Interviewer: The target is a cysteine hydrolase from the Terrabacteria group.

Target sequence: MSAFKDRPNTALIVIDVQNDVVAKAFRRNQVISNVSQLVSNARSQHVPVVWVQHSDEELVKDTFGWEYVAELQSAQGETVIHKSFGDSFEATDLEDVLSELKVGKLIVCGSQTDACIRSTLHGAIARGYDATLVSDAHTTDDCTYSEPPVSAEQVIAHTNFYWNWQRTASARGGTVKSADLGF

Starting binder: GLSSEERRRAIRELMRRLRGNSAYYRRRWYRRYLRKHLGGNLTDEQISELIDAMMESDDGDYEEVFALLDEFI

Structure prediction before any mutation:
Amino acid sequence: MSAFKDRPNTALIVIDVQNDVVAKAFRRNQVISNVSQLVSNARSQHVPVVWVQHSDEELVKDTFGWEYVAELQSAQGETVIHKSFGDSFEATDLEDVLSELKVGKLIVCGSQTDACIRSTLHGAIARGYDATLVSDAHTTDDCTYSEPPVSAEQVIAHTNFYWNWQRTASARGGTVKSADLGF
Amino acid sequence: GLSSEERRRAIRELMRRLRGNSAYYRRRWYRRYLRKHLGGNLTDEQISELIDAMMESDDGDYEEVFALLDEFI
Repeated sequence: MSAFKDRPNTALIVIDVQNDVVAKAFRRNQVISNVSQLVSNARSQHVPVVWVQHSDEELVKDTFGWEYVAELQSAQGETVIHKSFGDSFEATDLEDVLSELKVGKLIVCGSQTDACIRSTLHGAIARGYDATLVSDAHTTDDCTYSEPPVSAEQVIAHTNFYWNWQRTASARGGTVKSADLGF
Repeated sequence: GLSSEERRRAIRELMRRLRGNSAYYRRRWYRRYLRKHLGGNLTDEQISELIDAMMESDDGDYEEVFALLDEFI
């Protein structure tokens, strides 16, 4: 149960599925297909879809690389949150948007598993949201600079394991496969 | 600080480890490295110029990168 007694709603949060961010992501096309299905299902059940779109010095607004992948397009009435930090809440209107929508539970998908996904998941539960990660709807690149290097597959698997056990005094993590998710 | 030789070795290793990653991933790590280790010696514009040179370098051809480092530092 989230910390928000007066927020019964769930939102689907789609994070950073942008051309340059996912260009070489592990199982890119399958993950994008899973996200697309989540978006379609959320819309059919009248669950708000909130889009998060990153920019920084290397991901410049209004470039092809910055654009969301062609398979994923926001619809009229769906909010797009623009951010420049990993945590989607940081320096954005995300909290205000979720409050207006009466949302206390987040369903999270997108990229990158070990960056904006990780940061936003922790940011959410620290703020009192329940935050469920869709286990087959997030992805990342191989972490080749670490010593030893860690594959994207290992990062994804460990994150699903890790998030499935997360909780705070007032909020819970958890995972679900895209095919098993009921809105 | 790192000596010039140590710095060059570290940059070669950084580029080698990141080769094959997406352009965005490589650029972000190059910027993080340069800011962390050389940020006091370089402007943001010089960092961007170094990153562009690093992105354009062939395997084993670091001449432009090191020439820019020598010019800036």

All structures and binding outcomes here are computed, not measured.

The first mutant carries L14W, R27F and R31Y. Binder L14, in helix 1, rests against target Y145, while R27 and R31, in helix 2, form salt bridges with target E58. Are these substitutions worth keeping?

Designer: No, predicted binding declines sharply, and no reliable pose emerges. Losing two positive charges beside a glutamate may contribute.

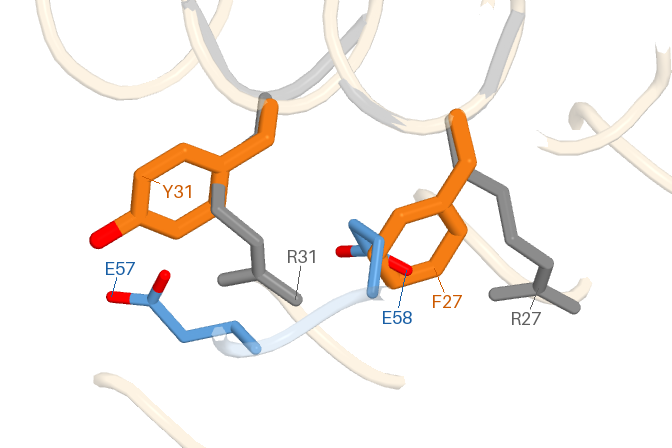
R31Y and R27F overlaid on the earlier pose near target E57 and E58, with old side chains gray, new ones orange and target residues blue. Throughout, dashed lines are the polar contacts of just the one model drawn; the discussion ignores those that don't recur across predictions.

Interviewer: Binder loop residue N21 hydrogen-bonds to target D142 and T144. Y24, in helix 2, lies against target D20, V21, E58 and L59 and hydrogen-bonds to D56. What do N21H, Y24F and R31N do to affinity?

Designer: They lower predicted affinity greatly, leaving the pose uncertain. All three alter polar contacts, so any could be responsible.

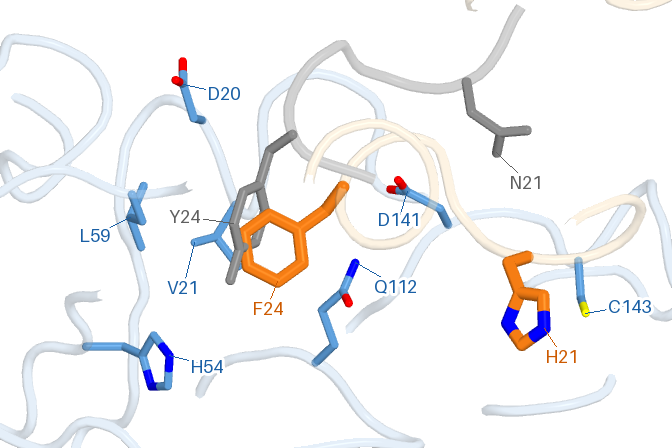
Y24F and N21H near target D20, V21, L59 and D141.

Interviewer: Binder Y25, in helix 2, leans on target D141. Is Y25N worth synthesizing, with R27K and R31N at the bridging arginines?

Designer: No, it is expected to bind far worse. No dependable pose shows why, though retaining charge at position 27 evidently isn't enough.

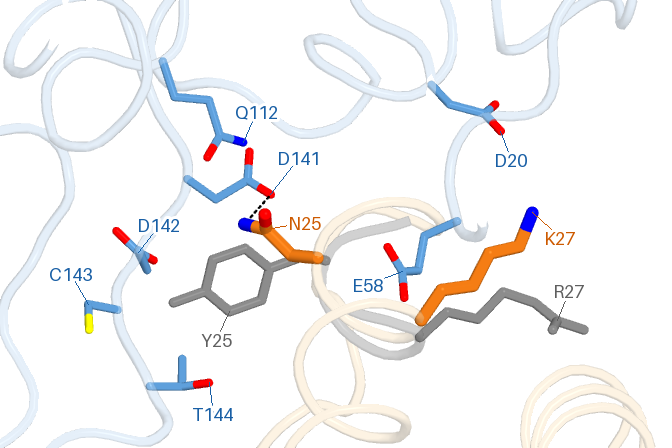
Y25N and R27K near target E58 and D141.

Interviewer: Would N21S in the loop plus W29A, removing a helix 2 ring that touches target Y145, make a weaker binder?

Designer: Yes, much weaker in the prediction, with no settled placement. Serine may be too short for asparagine's hydrogen bonds.

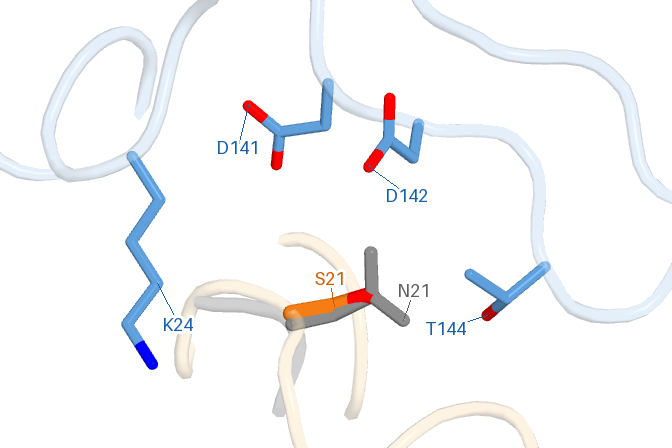
N21S near target D141, D142 and T144.

Interviewer: Is L14R with R27L, changing the partners of target Y145 and E58, worth pursuing?

Designer: No, modelled binding is far worse and the pose unresolved. Leucine cannot form a salt bridge, which may matter. The starting design remains the current lead.

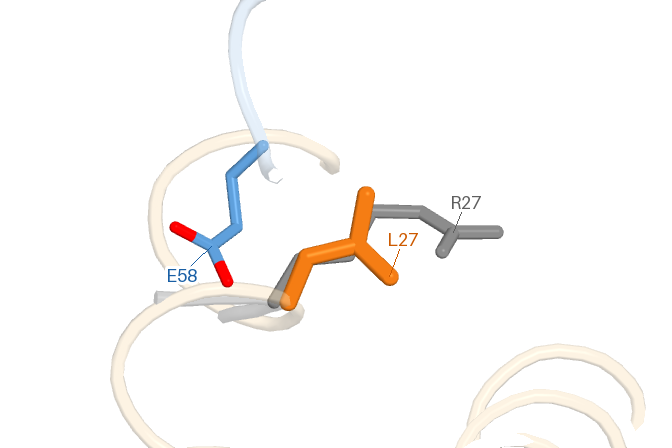
R27L beside target E58.

Interviewer: Binder A23, in helix 2, has no stable contact, and Y25 touches target D141. Would A23P and Y25S be worth keeping?

Designer: Yes, predicted binding improves greatly, making this the current lead. P23 meets target D20, and S25 hydrogen-bonds to target Q112 and D141. The binder's loop trades contacts: S22 gains a bond to target V21's backbone, while G20 and N21 lose theirs to target K24 and T144. Proline may steady the helix's start, and serine may fit this polar spot better, but neither is tested alone.

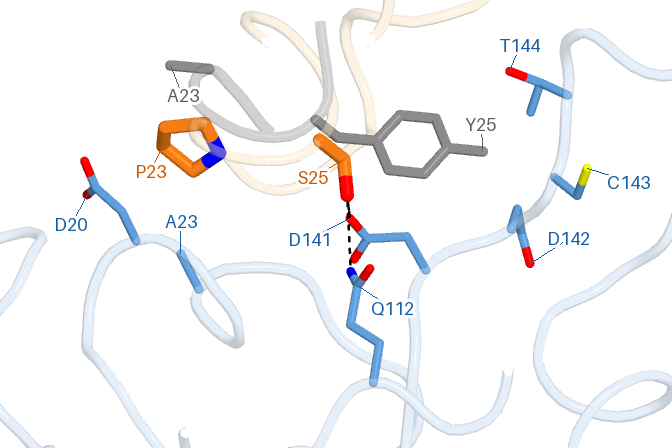
Y25S and A23P near target D20, Q112 and D141.

Interviewer: Binder N21 now rests on target D141, and W29 still on target Y145. How do N21S and W29P affect affinity?

Designer: Computed affinity falls steeply, without a trustworthy pose. Proline this far into helix 2 could distort it, and the loop may suffer too.

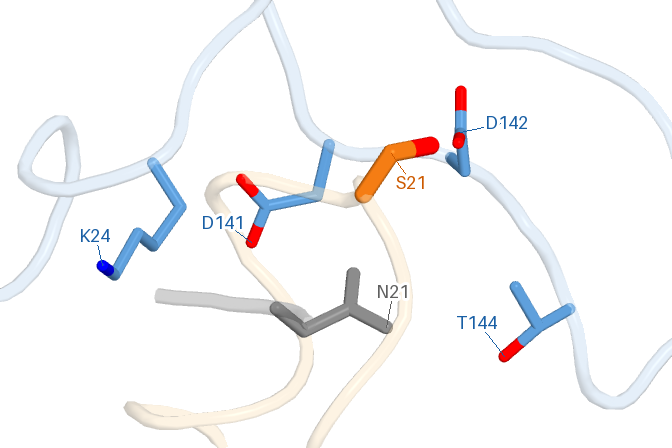
N21S overlaid on the earlier pose near target D141 and D142.

Interviewer: Binder R17, in helix 1, contacts target T144 and Y145 and pairs with E147. Is R17Y, with N21K in the loop, worth making?

Designer: No, it is predicted to bind far worse, with no clear placement. Either replacement might fit poorly against that target loop.

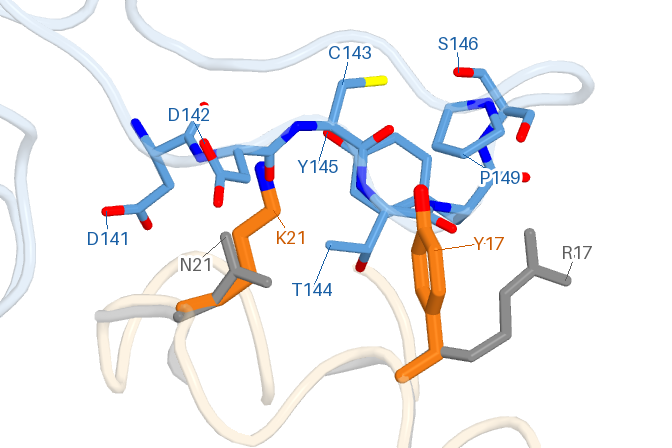
R17Y and N21K overlaid on the earlier pose near target D141, T144 and Y145.

Interviewer: Binder Y24 now hydrogen-bonds to target H54 and D56, W29 touches target Y145, and E71, in helix 4, has no lasting contact. Do Y24W, W29A and E71K weaken binding?

Designer: Predicted binding is stronger, in fact, and all three enter the current lead. W24 keeps the bonds to target D56 and the D20 backbone, and lies against H54 and Q112. Neither A29 nor K71 makes steady contact. The larger ring may fill the site better, but its share of the gain is unknown.

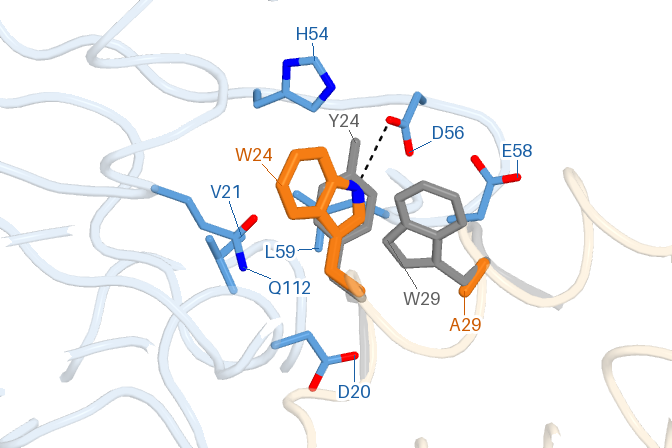
Y24W and W29A, with target H54, D56 and Q112.

Interviewer: Binder I11, in helix 1, makes no regular contact, while R17 engages target T144 and E147. Is I11A with R17K worth pursuing?

Designer: Not for binding, which is predicted to stay about level, so neither is kept. K17 retains the backbone bond to target T144 without the salt bridge, suggesting that bridge is dispensable.

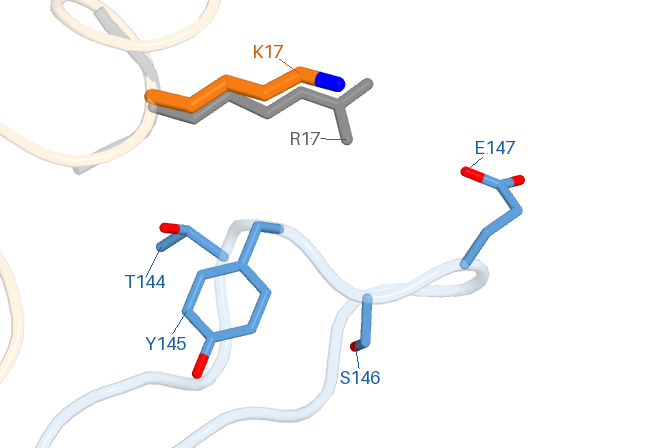
R17K near target T144 and E147.

Interviewer: Binder N21 contacts target D141 and D142, and R27 pairs with target D20 and bonds to E58's backbone. Should N21W and R27K be adopted?

Designer: No, modelled binding declines greatly. W21 gains contacts with target C143, T144 and Y145 but leaves D141, and K27 merely rests against target E58. The additions probably cannot offset the lost interactions.

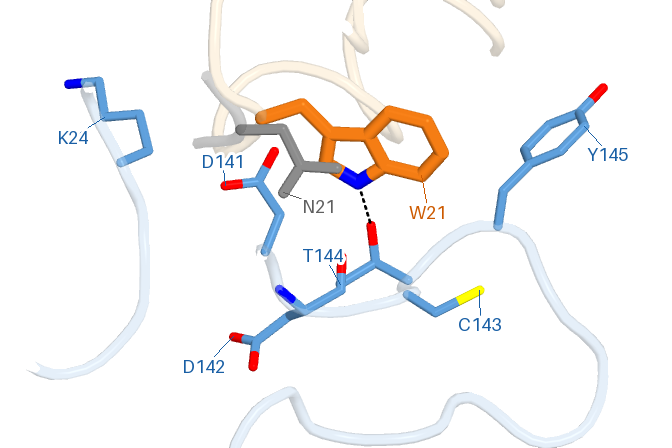
N21W near target D141, C143, T144 and Y145.

Interviewer: Binder loop residue G20 only grazes target K24. What does G20N, together with I11A and R17K, do to affinity?

Designer: Nothing meaningful; predicted affinity holds steady and the current lead stays. N20 still just brushes target K24, and K17 contacts target T144 and Y145, so the added amide seems to offer little.

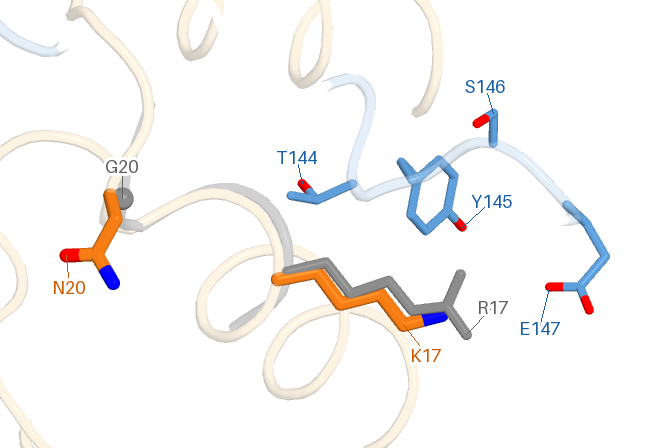
R17K and G20N, with target T144, Y145 and E147.

Interviewer: Binder L18, in helix 1, skims target T144, and R28, in helix 2, lies against target E58. Is L18A with R28E worth synthesizing?

Designer: No, it is expected to bind worse. E28 sits near the negative charges of target D56 and E58, and binder R27 loses its salt bridge and hydrogen bond. Repulsion is the likely cause, though L18A may contribute.

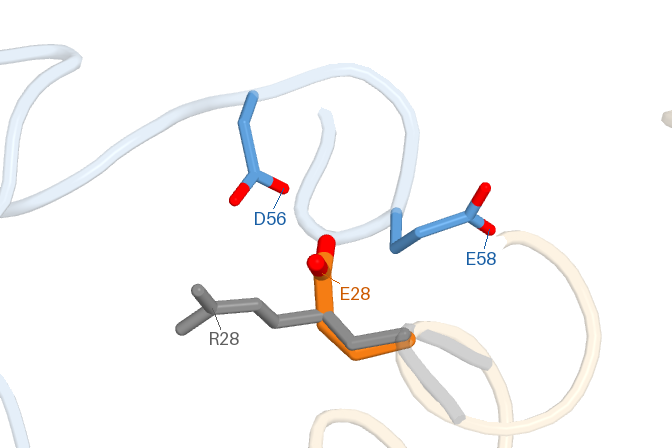
R28E near target D56 and E58.

Interviewer: Binder L14 now lacks a steady partner, R17 pairs with target E147, and W24 sits among target V21, H54 and L59. Would L14M, R17K and W24Y make a weaker binder?

Designer: Not weaker, just about equivalent in the prediction, so the current lead stands. M14 and K17 touch target Y145, and Y24 hydrogen-bonds to target H54 and D56. Tyrosine may serve as well as tryptophan, or the other substitutions may compensate.

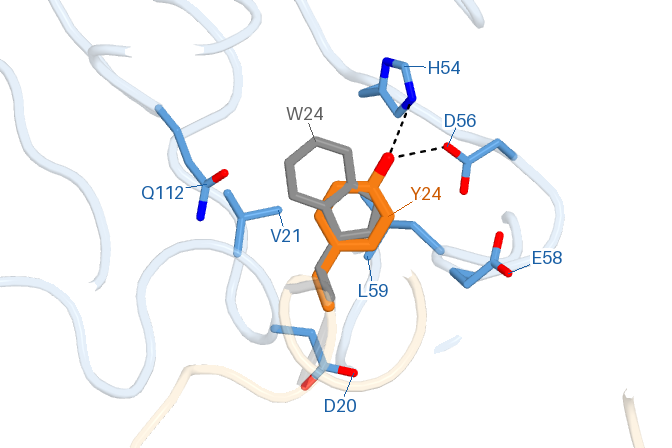
W24Y near target V21, H54 and D56.

Interviewer: Binder A10, in helix 1, has no stable contact. Is A10F worth pursuing with W24K, which replaces that same tryptophan?

Designer: No, computed binding is far worse, with no convincing pose. Lysine probably cannot replace a ring's broad packing, even near acidic residues.

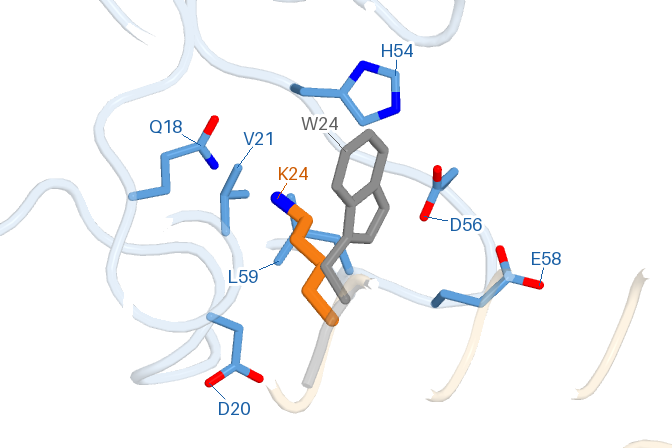
W24K overlaid on the earlier pose near target V21, D56 and L59.

Interviewer: Binder W24 bonds to target D56, and R28 touches target E58. Would W24F and R28F be worth keeping?

Designer: No, predicted binding declines. F24 still packs into the site but cannot hydrogen-bond to target D56, and F28 scarcely reaches target E58. Either loss could explain it.

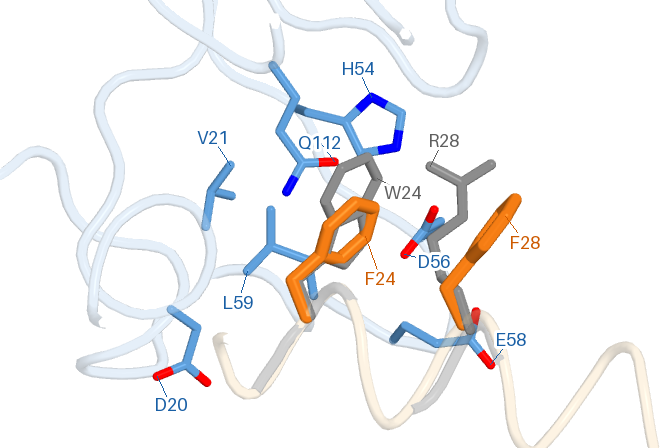
W24F and R28F near target D56 and E58.

Interviewer: In helix 2, binder R31 forms salt bridges with target E57 and E58, R35 pairs with E57, and Y33 has no steady partner. What do R31Q, Y33F and R35F do to affinity?

Designer: They lower predicted affinity sharply, and the placement becomes uncertain. Removing both charges facing those glutamates is a plausible cause.

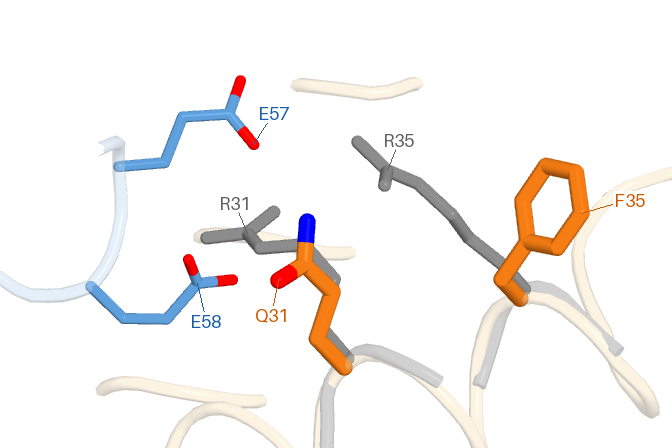
R31Q and R35F overlaid on the earlier pose near target E57 and E58.

Interviewer: Which design is best overall?

Designer: The one carrying A23P, Y24W, Y25S, W29A and E71K, predicted to bind far better than the start, with a confidently modelled interface.

Final binder: GLSSEERRRAIRELMRRLRGNSPWSRRRAYRRYLRKHLGGNLTDEQISELIDAMMESDDGDYEEVFALLDKFI

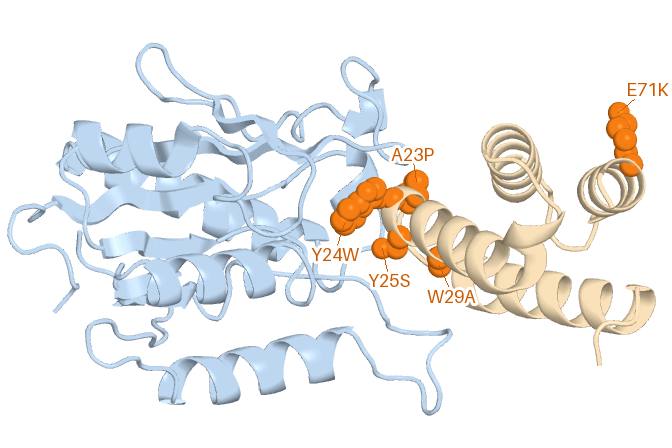
The final complex, with the target pale blue, the binder pale orange and changed side chains as orange spheres.

Interviewer: What does this target want from a binder?

Designer: The predictions favor an interface built on binder positions 21 to 35. Position 24 suits an aromatic hydrogen-bond donor, tryptophan or tyrosine, that packs against target V21 and L59 and reaches D56. Flanking it, P23 and S25 are favored as a pair. Binder N21 and S22 supply compact polar contacts around target D141, and arginines at 27, 28, 31 and 35 complement target D20, E57 and E58. Position 17 accepts arginine or lysine.

They disfavor lysine or phenylalanine at 24, negative charge at 28, and replacing N21 or those helix 2 arginines, although each warning rests on mutants with several substitutions.